# Shaping a minibinder for a LytTR-type domain protein

The starting design is a 68-residue minibinder that lays a strand and a helix against an HTH LytTR-type domain-containing protein from Paenibacillus. Every structure and effect here is a computed prediction, unconfirmed by experiment.

Target: MSMISATTDLEGQSGLVPVRGEDIIFLGTDSSSSIILLHTLDSVFYTTGTLKYWTRVLNASGYTFYLADRNNSINIHNIVEINSLLKVAYFERERTKDSKYCTMSKSGIKKVCQLVGELNTSVVFN

Starting design: HSRKLIRIKYKAEVEVKGKKFTFKADVEVPEELKDEVLREIEEKRDEILRWAGFDPKDAIVKRLEIEV

Predicted starting complex, target first:
Amino acid sequence: MSMISATTDLEGQSGLVPVRGEDIIFLGTDSSSSIILLHTLDSVFYTTGTLKYWTRVLNASGYTFYLADRNNSINIHNIVEINSLLKVAYFERERTKDSKYCTMSKSGIKKVCQLVGELNTSVVFN
Amino acid sequence: HSRKLIRIKYKAEVEVKGKKFTFKADVEVPEELKDEVLREIEEKRDEILRWAGFDPKDAIVKRLEIEV
Repeated sequence: MSMISATTDLEGQSGLVPVRGEDIIFLGTDSSSSIILLHTLDSVFYTTGTLKYWTRVLNASGYTFYLADRNNSINIHNIVEINSLLKVAYFERERTKDSKYCTMSKSGIKKVCQLVGELNTSVVFN
Repeated sequence: HSRKLIRIKYKAEVEVKGKKFTFKADVEVPEELKDEVLREIEEKRDEILRWAGFDPKDAIVKRLEIEV
């Protein structure tokens, strides 16, 4: 288990709060490219850097993140369902309009499926 | 022009080389396309197994539910 120090706002006015690595469902980037969004099921947190750097750091810490497209790095162990037509990963089986999802590129979904197969996760394909 | 729509609900639980996969589809199609659509669903299932690095011929369908 690893903790990441992050903020609750883009400008850093909140100060630092701890975010558990296992609670992160995916990493995103905002348009500035210097800000990384740490998405959990219910919240978003902010830190600086790149998706590539944070993917490497988290994977060195024992997680399995994958850059599924230019803007998203998915925590493979938190995927519960994949829609192969829409190329979308879901993190909850029962979803509302507010439930989060993560997009994948055409090549990204193939690799995500490979990683899911390697990890013996219980993922539903739709 | 008289078409009857049917709803196909498909669920397959598949095991391959000790790994478990669940596939679902829920579609509404003209009745005359039932067999074609079921074939397409299973072709997609096999494509996903290949993406995951498995040969569909090694897969064992442990549970299959089709509701029409």

The binder's second strand pairs with a target strand, T22 and K24 making backbone hydrogen bonds with target F125 while resting on target V124. F21, F23 and the helix residue I48 gather around the side chain of target F125. W51 lies against I109, K110 and C113 of a target helix, and K19 hydrogen-bonds to the backbone of target G117 and E118.

Each step mutates the parent, meaning the best design so far. Residues belong to the binder unless marked as the target's.

## Around target F125

Problem: Is predicted binding gained or reduced with F21→H and I48→A?

Solution: Greatly reduced. In the parent, both residues touch target F125, and F21 also meets target G117. The variant cannot be placed reliably on the target. A more polar ring and a shorter side chain probably strip away hydrophobic cover, though their effects cannot be separated. The starting design remains the parent.

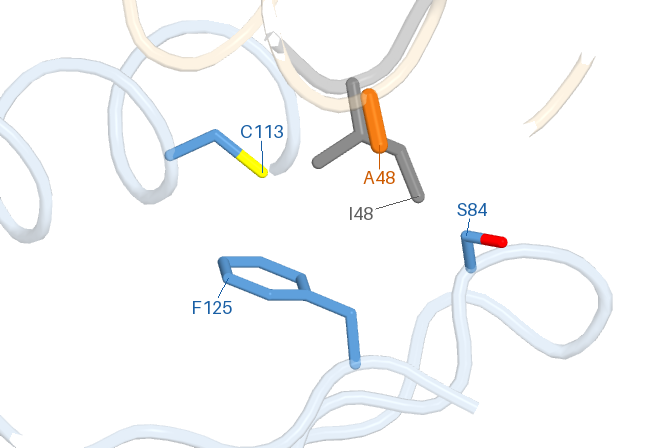
I48→A laid onto the parent's pose near target S84, C113 and F125, with the old side chain gray, the new one orange and target residues blue. Only one of the repeated predictions is pictured each time, with dashes for its possible hydrogen bonds; some don't hold up in repeat predictions, and the text doesn't count them.

Problem: What is the expected binding outcome of A52→L relative to the parent?

Solution: Likely much improved. From the binder's helix, alanine only grazes target C113, Q114 and G117. Leucine settles against target C113, V116, G117 and F125, apparently filling a hydrophobic gap between the target's helix and strand. W51 gains a backbone hydrogen bond with target Q114, while F21 leaves target G117. L52 is carried forward.

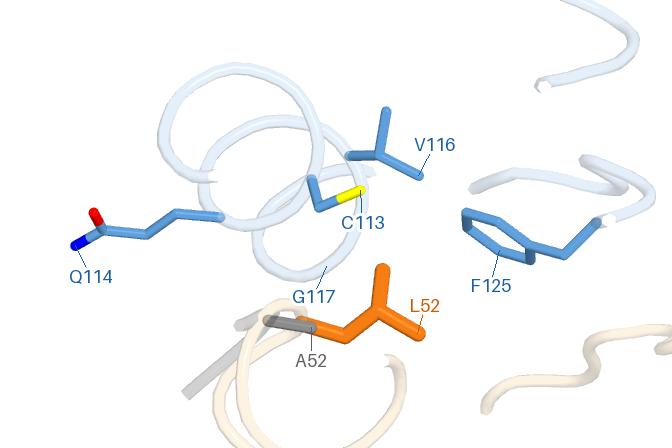
A52→L beside target C113, Q114, V116, G117 and F125.

## Along the target helix

Problem: Is predicted binding increased, decreased or unchanged by F23→M and F54→Y?

Solution: Sharply decreased. Methionine keeps the strand's contact with target F125, and tyrosine, in a loop, hydrogen-bonds to the backbone of target G117, which F54 only brushes. However, F21 loses its contact with target F125, suggesting a looser aromatic cluster. Neither mutation is kept.

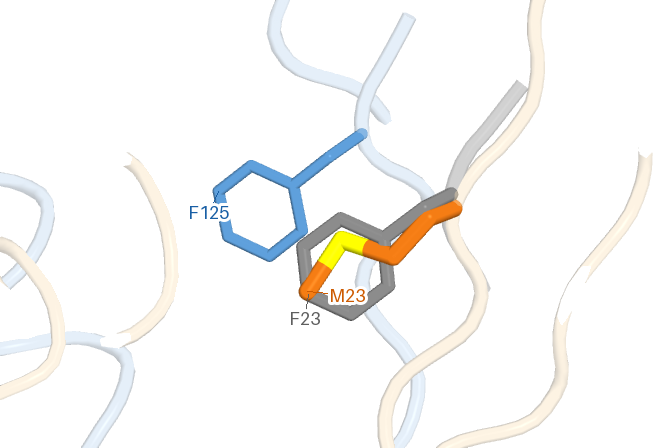
F23→M beside target F125.

Problem: Assume V14→F and L52→M are introduced. Is binding predicted to drop?

Solution: Yes, it is predicted to drop steeply. Position 14, on the first strand, has no lasting target contact in either form. M52 misses target V116, and W51 loses its bond with target Q114. Flexible methionine may fill the gap less well than leucine, though the bulkier F14 could also disturb the binder's fold.

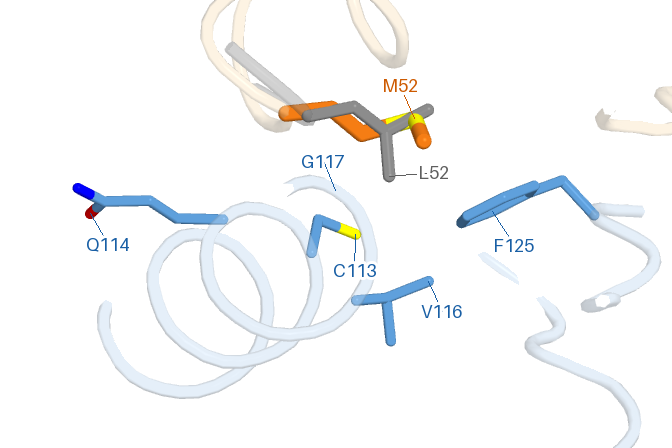
L52→M beside target C113, V116, G117 and F125.

Problem: Is predicted binding gained or reduced with F54→Y alone?

Solution: Greatly reduced. The added hydroxyl again bonds to the backbone of target G117, while K19 loses its bond to the backbone of target E118. The two side chains may compete around the end of the helix, so a new hydrogen bond need not be a net gain.

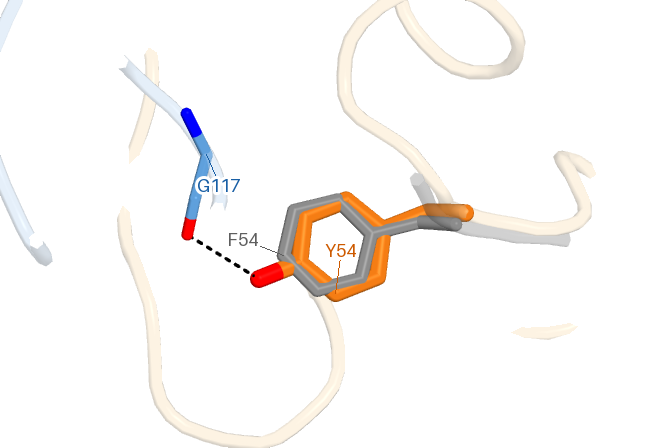
F54→Y beside target G117.

Problem: How is binding expected to compare with the parent's after L52→V?

Solution: Likely much impaired. Valine still touches target C113 and F125 but falls short of target V116 and G117. The bonds from W51 to target Q114 and from K19 to target E118 disappear. New contacts, K19 with target N120 and I48 with target S84, do not appear to compensate for the shorter reach.

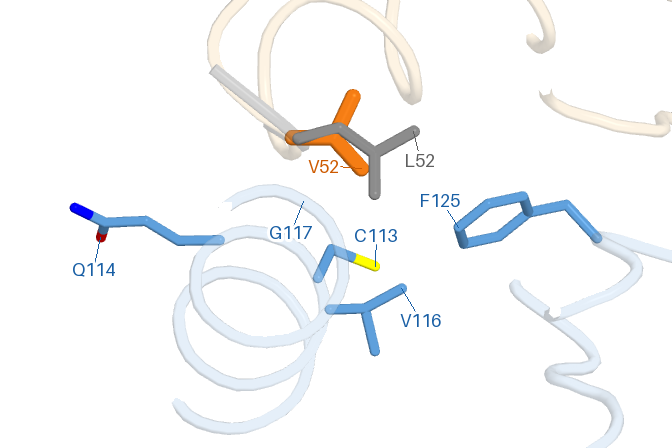
L52→V beside target C113, V116, G117 and F125.

Problem: Do F21→Y and L52→Y leave predicted binding increased, decreased or unchanged?

Solution: Sharply decreased. Both parent residues lean on target F125, and no dependable bound arrangement emerges once they change. A large ring at 52 and two added hydroxyls plausibly overcrowd this nonpolar patch, but either mutation could be responsible.

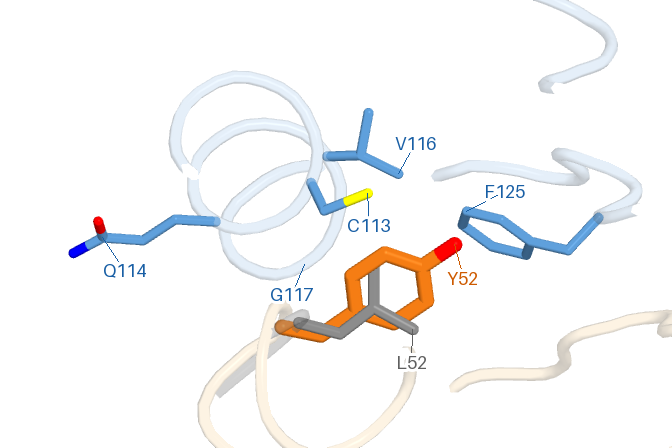
L52→Y laid onto the parent's pose near target C113, V116, G117 and F125.

Problem: Suppose K20→R and F54→M are introduced. Is binding predicted to drop?

Solution: Yes, it is predicted to drop. On the second strand, K20 skims target T121 and S122, whereas arginine finds no steady partner. M54, like phenylalanine, hardly meets target G117. The cost may be indirect, since K19 loses its bond to target E118 and F21 slips off target F125.

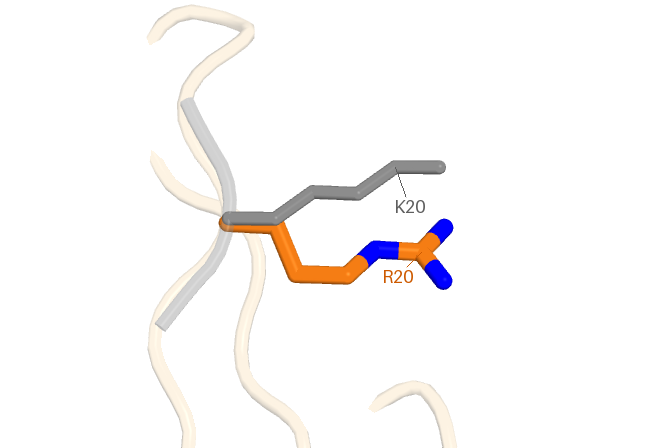
K20→R, with no target residue near enough to be drawn.

Problem: Is predicted binding gained or reduced with L52→A and F54→Y?

Solution: Reduced. Alanine retains only target C113 among leucine's partners, presumably reopening the gap, and Y54 merely brushes target G117. Bonds from K19 to target G117 and from W51 to target Q114 are lost, although K19 and K20 pick up target N120 and F21 regains target G117. The contacts do not clearly explain why this pair costs less than F54→Y alone.

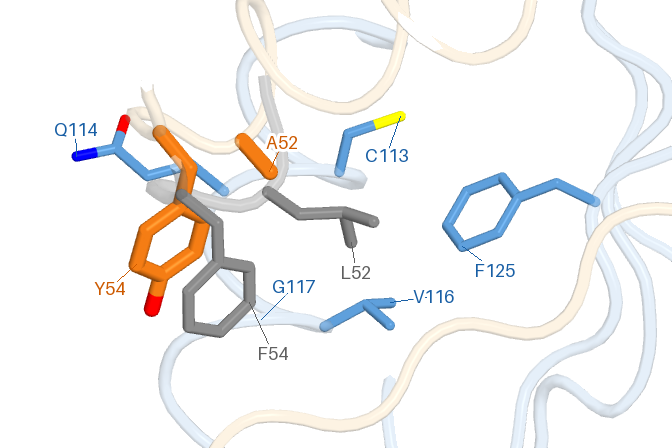
L52→A and F54→Y beside target C113, V116, G117 and F125.

## The paired strands and the neighboring pocket

Problem: What binding outcome is expected from T22→I and K24→W, relative to the parent?

Solution: Likely improved. Both positions keep their backbone pairing with target F125. Isoleucine, well suited to strands, rests on target V124 as threonine does. Tryptophan trades lysine's contact with target V124 for target E81 and N126, offering a broad ring and a hydrogen bond to that glutamate. I48 gains target S84, while K19 loses its bonds to target G117 and E118. Both mutations join L52 in the parent, their separate shares unknown.

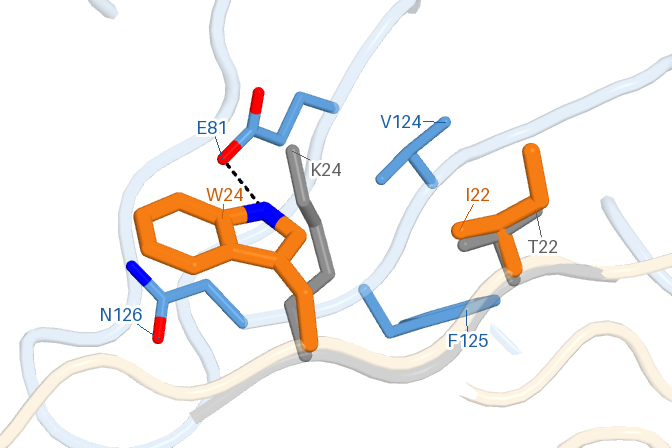
T22→I and K24→W beside target E81, V124, F125 and N126.

Problem: Is predicted binding increased, decreased or unchanged by L52→K?

Solution: Sharply decreased. Leucine sits among target C113, V116, G117 and F125, but the lysine variant has no convincing fit. None of those residues can balance a positive charge, so burying one there is probably costly.

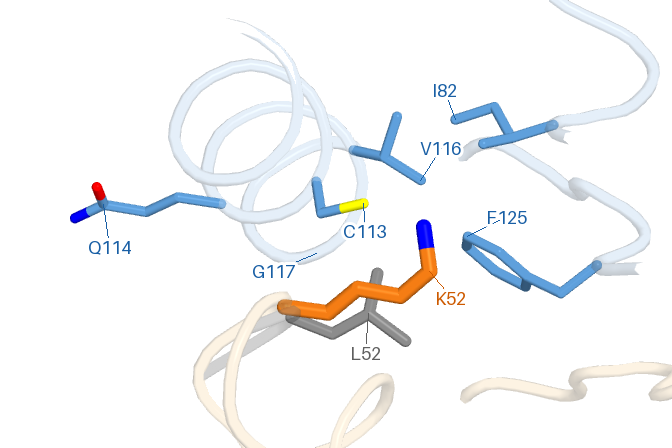
L52→K laid onto the parent's pose near target I82, C113, V116, G117 and F125.

Problem: Assume F23→E and A25→R are introduced. Is binding predicted to drop?

Solution: Yes, a large drop is predicted. In the parent, F23 presses on target F125 and A25 just reaches target N126. The variant's position on the target is uncertain. Replacing two nonpolar residues with charged ones may disrupt the hydrophobic cluster or the binder's own core.

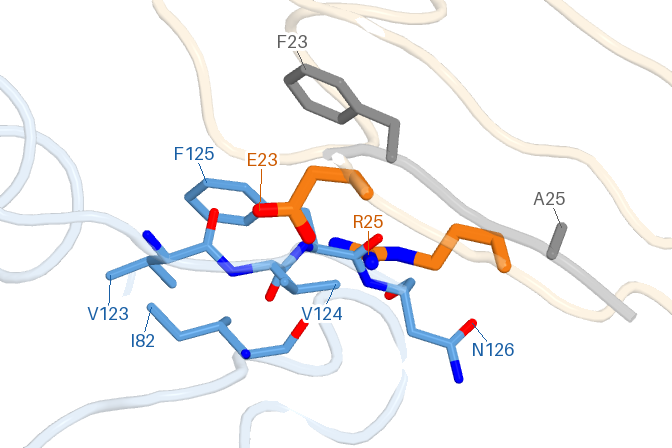
F23→E and A25→R laid onto the parent's pose near target V124, F125 and N126.

Problem: Is predicted binding gained or reduced with W24→H?

Solution: Greatly reduced. Histidine preserves the strand pairing and touches target V124, but gives up target E81 and N126, hydrogen bond included. K19 recovers its bond to target G117 without making up the difference. This single change suggests that tryptophan's larger ring matters here.

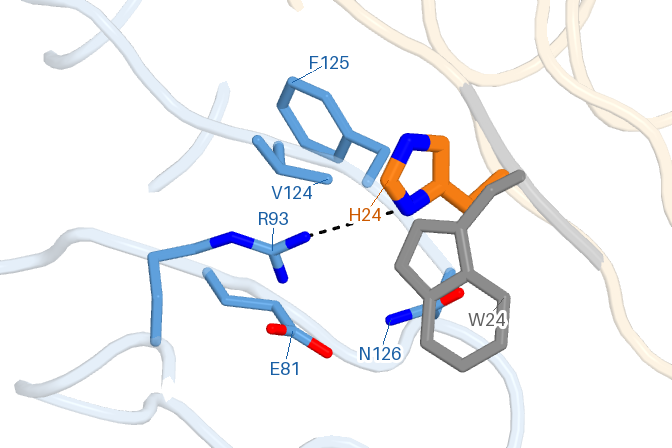
W24→H beside target E81, R93, V124, F125 and N126.

## The rim of the interface

Problem: How is binding expected to compare with the parent's after K19→R and K44→R?

Solution: Likely improved. In the parent, K19 bonds to the backbone of target L119. R19 reaches the backbones of target V116, G117, L119 and T121, plausibly because its guanidinium group can serve several carbonyls exposed where the helix ends. On the binder's helix, K44 grazes target S84, whereas R44 lies against target L85. Either mutation may contribute, and both are carried forward.

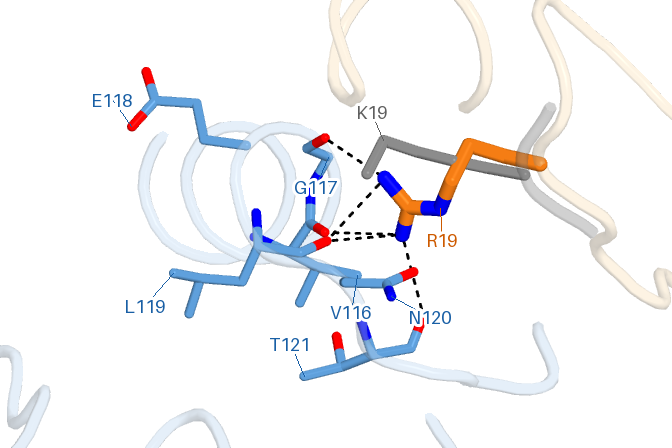
K19→R beside target V116, G117, L119 and T121.

Problem: Do R19→V and R44→L leave predicted binding increased, decreased or unchanged?

Solution: Sharply decreased, with no trustworthy placement of the binder. Valine's side chain cannot donate the hydrogen bonds that R19 gives the target backbone, and leucine may not reach target L85 as R44 does. Either loss could account for the result.

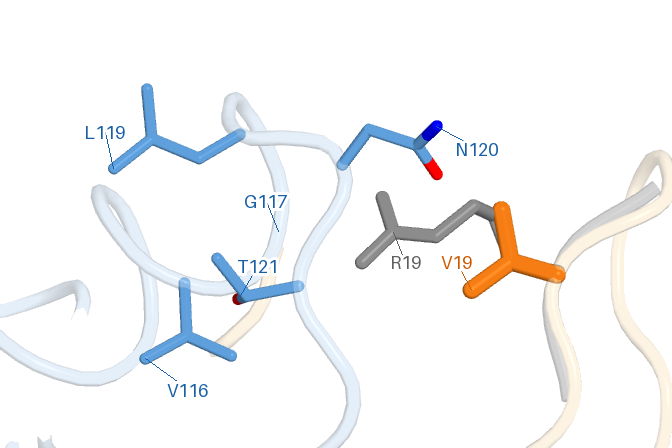
R19→V laid onto the parent's pose near target V116, G117, L119 and T121.

Problem: Suppose I48→L and F54→L are introduced. Is binding predicted to drop?

Solution: Yes, it is predicted to drop steeply. The parent's I48 contacts target S84 and F125, while F54 lightly touches target G117. The variant yields no reliable complex to compare. Both replacements stay hydrophobic, which suggests that shape matters at one or both sites.

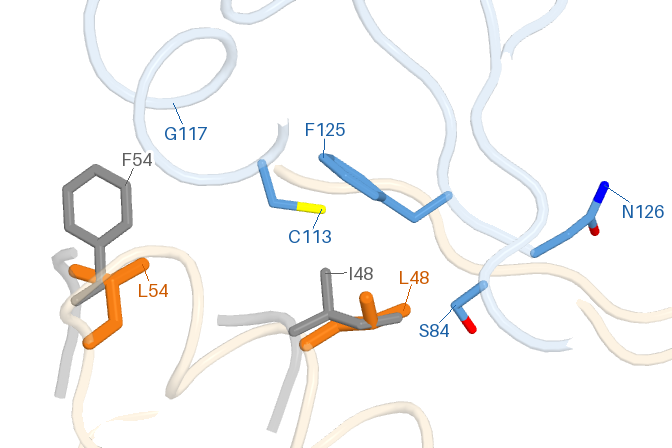
I48→L and F54→L beside target S84, C113, G117 and F125.

Problem: Is predicted binding gained or reduced with F54→S?

Solution: Greatly reduced. Serine gives up only a faint contact with target G117, yet R19 loses its bond to target T121, F21 leaves target F125, and L52 leaves target G117. The phenyl ring probably braces its neighbors from the loop. The parent is retained.

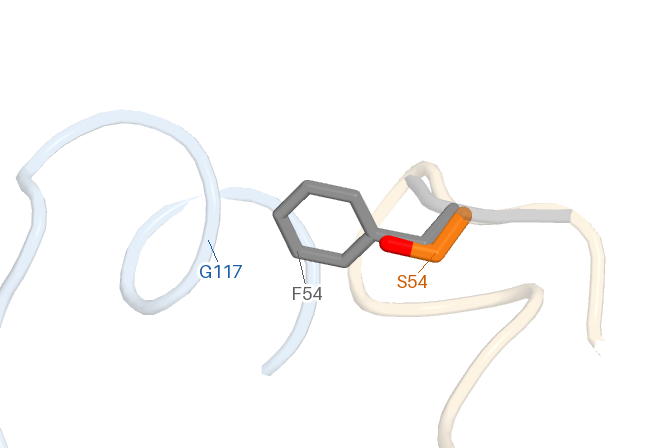
F54→S beside target G117.

## The whole interface

The best design carries K19→R, T22→I, K24→W, K44→R and A52→L. It is predicted to bind far better than the starting design, with a confidently modelled interface.

Final design: HSRKLIRIKYKAEVEVKGRKFIFWADVEVPEELKDEVLREIEERRDEILRWLGFDPKDAIVKRLEIEV

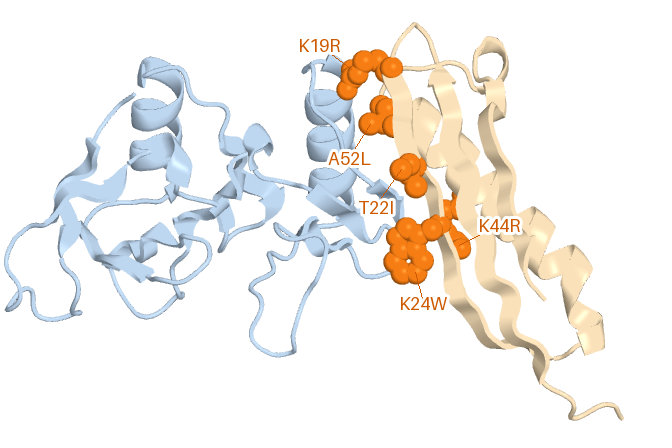
The final complex, with the target pale blue, the binder pale orange and side chains that differ from the start as orange spheres.

The predictions favor a binder that pairs a strand with the backbone of target F125 and surrounds its ring with hydrophobic side chains, here F21, F23, I48 and L52. Position 52 gives the clearest evidence: leucine spans the space to target C113, V116 and G117, where alanine and valine appear too short and lysine too polar. W51 extends the packing along the target helix.

Around that center, the predictions favor tryptophan at 24, reaching target E81 and N126, and phenylalanine at 54, despite its slight direct contact. They also favor arginine at 19 for bonds to the target backbone, isoleucine at 22 on target V124, and arginine at 44 on target L85, although none of these three is tested alone.

They disfavor charge or added polarity in the hydrophobic cluster, a smaller ring at 24, and every replacement tried at 54, even one that adds a hydrogen bond.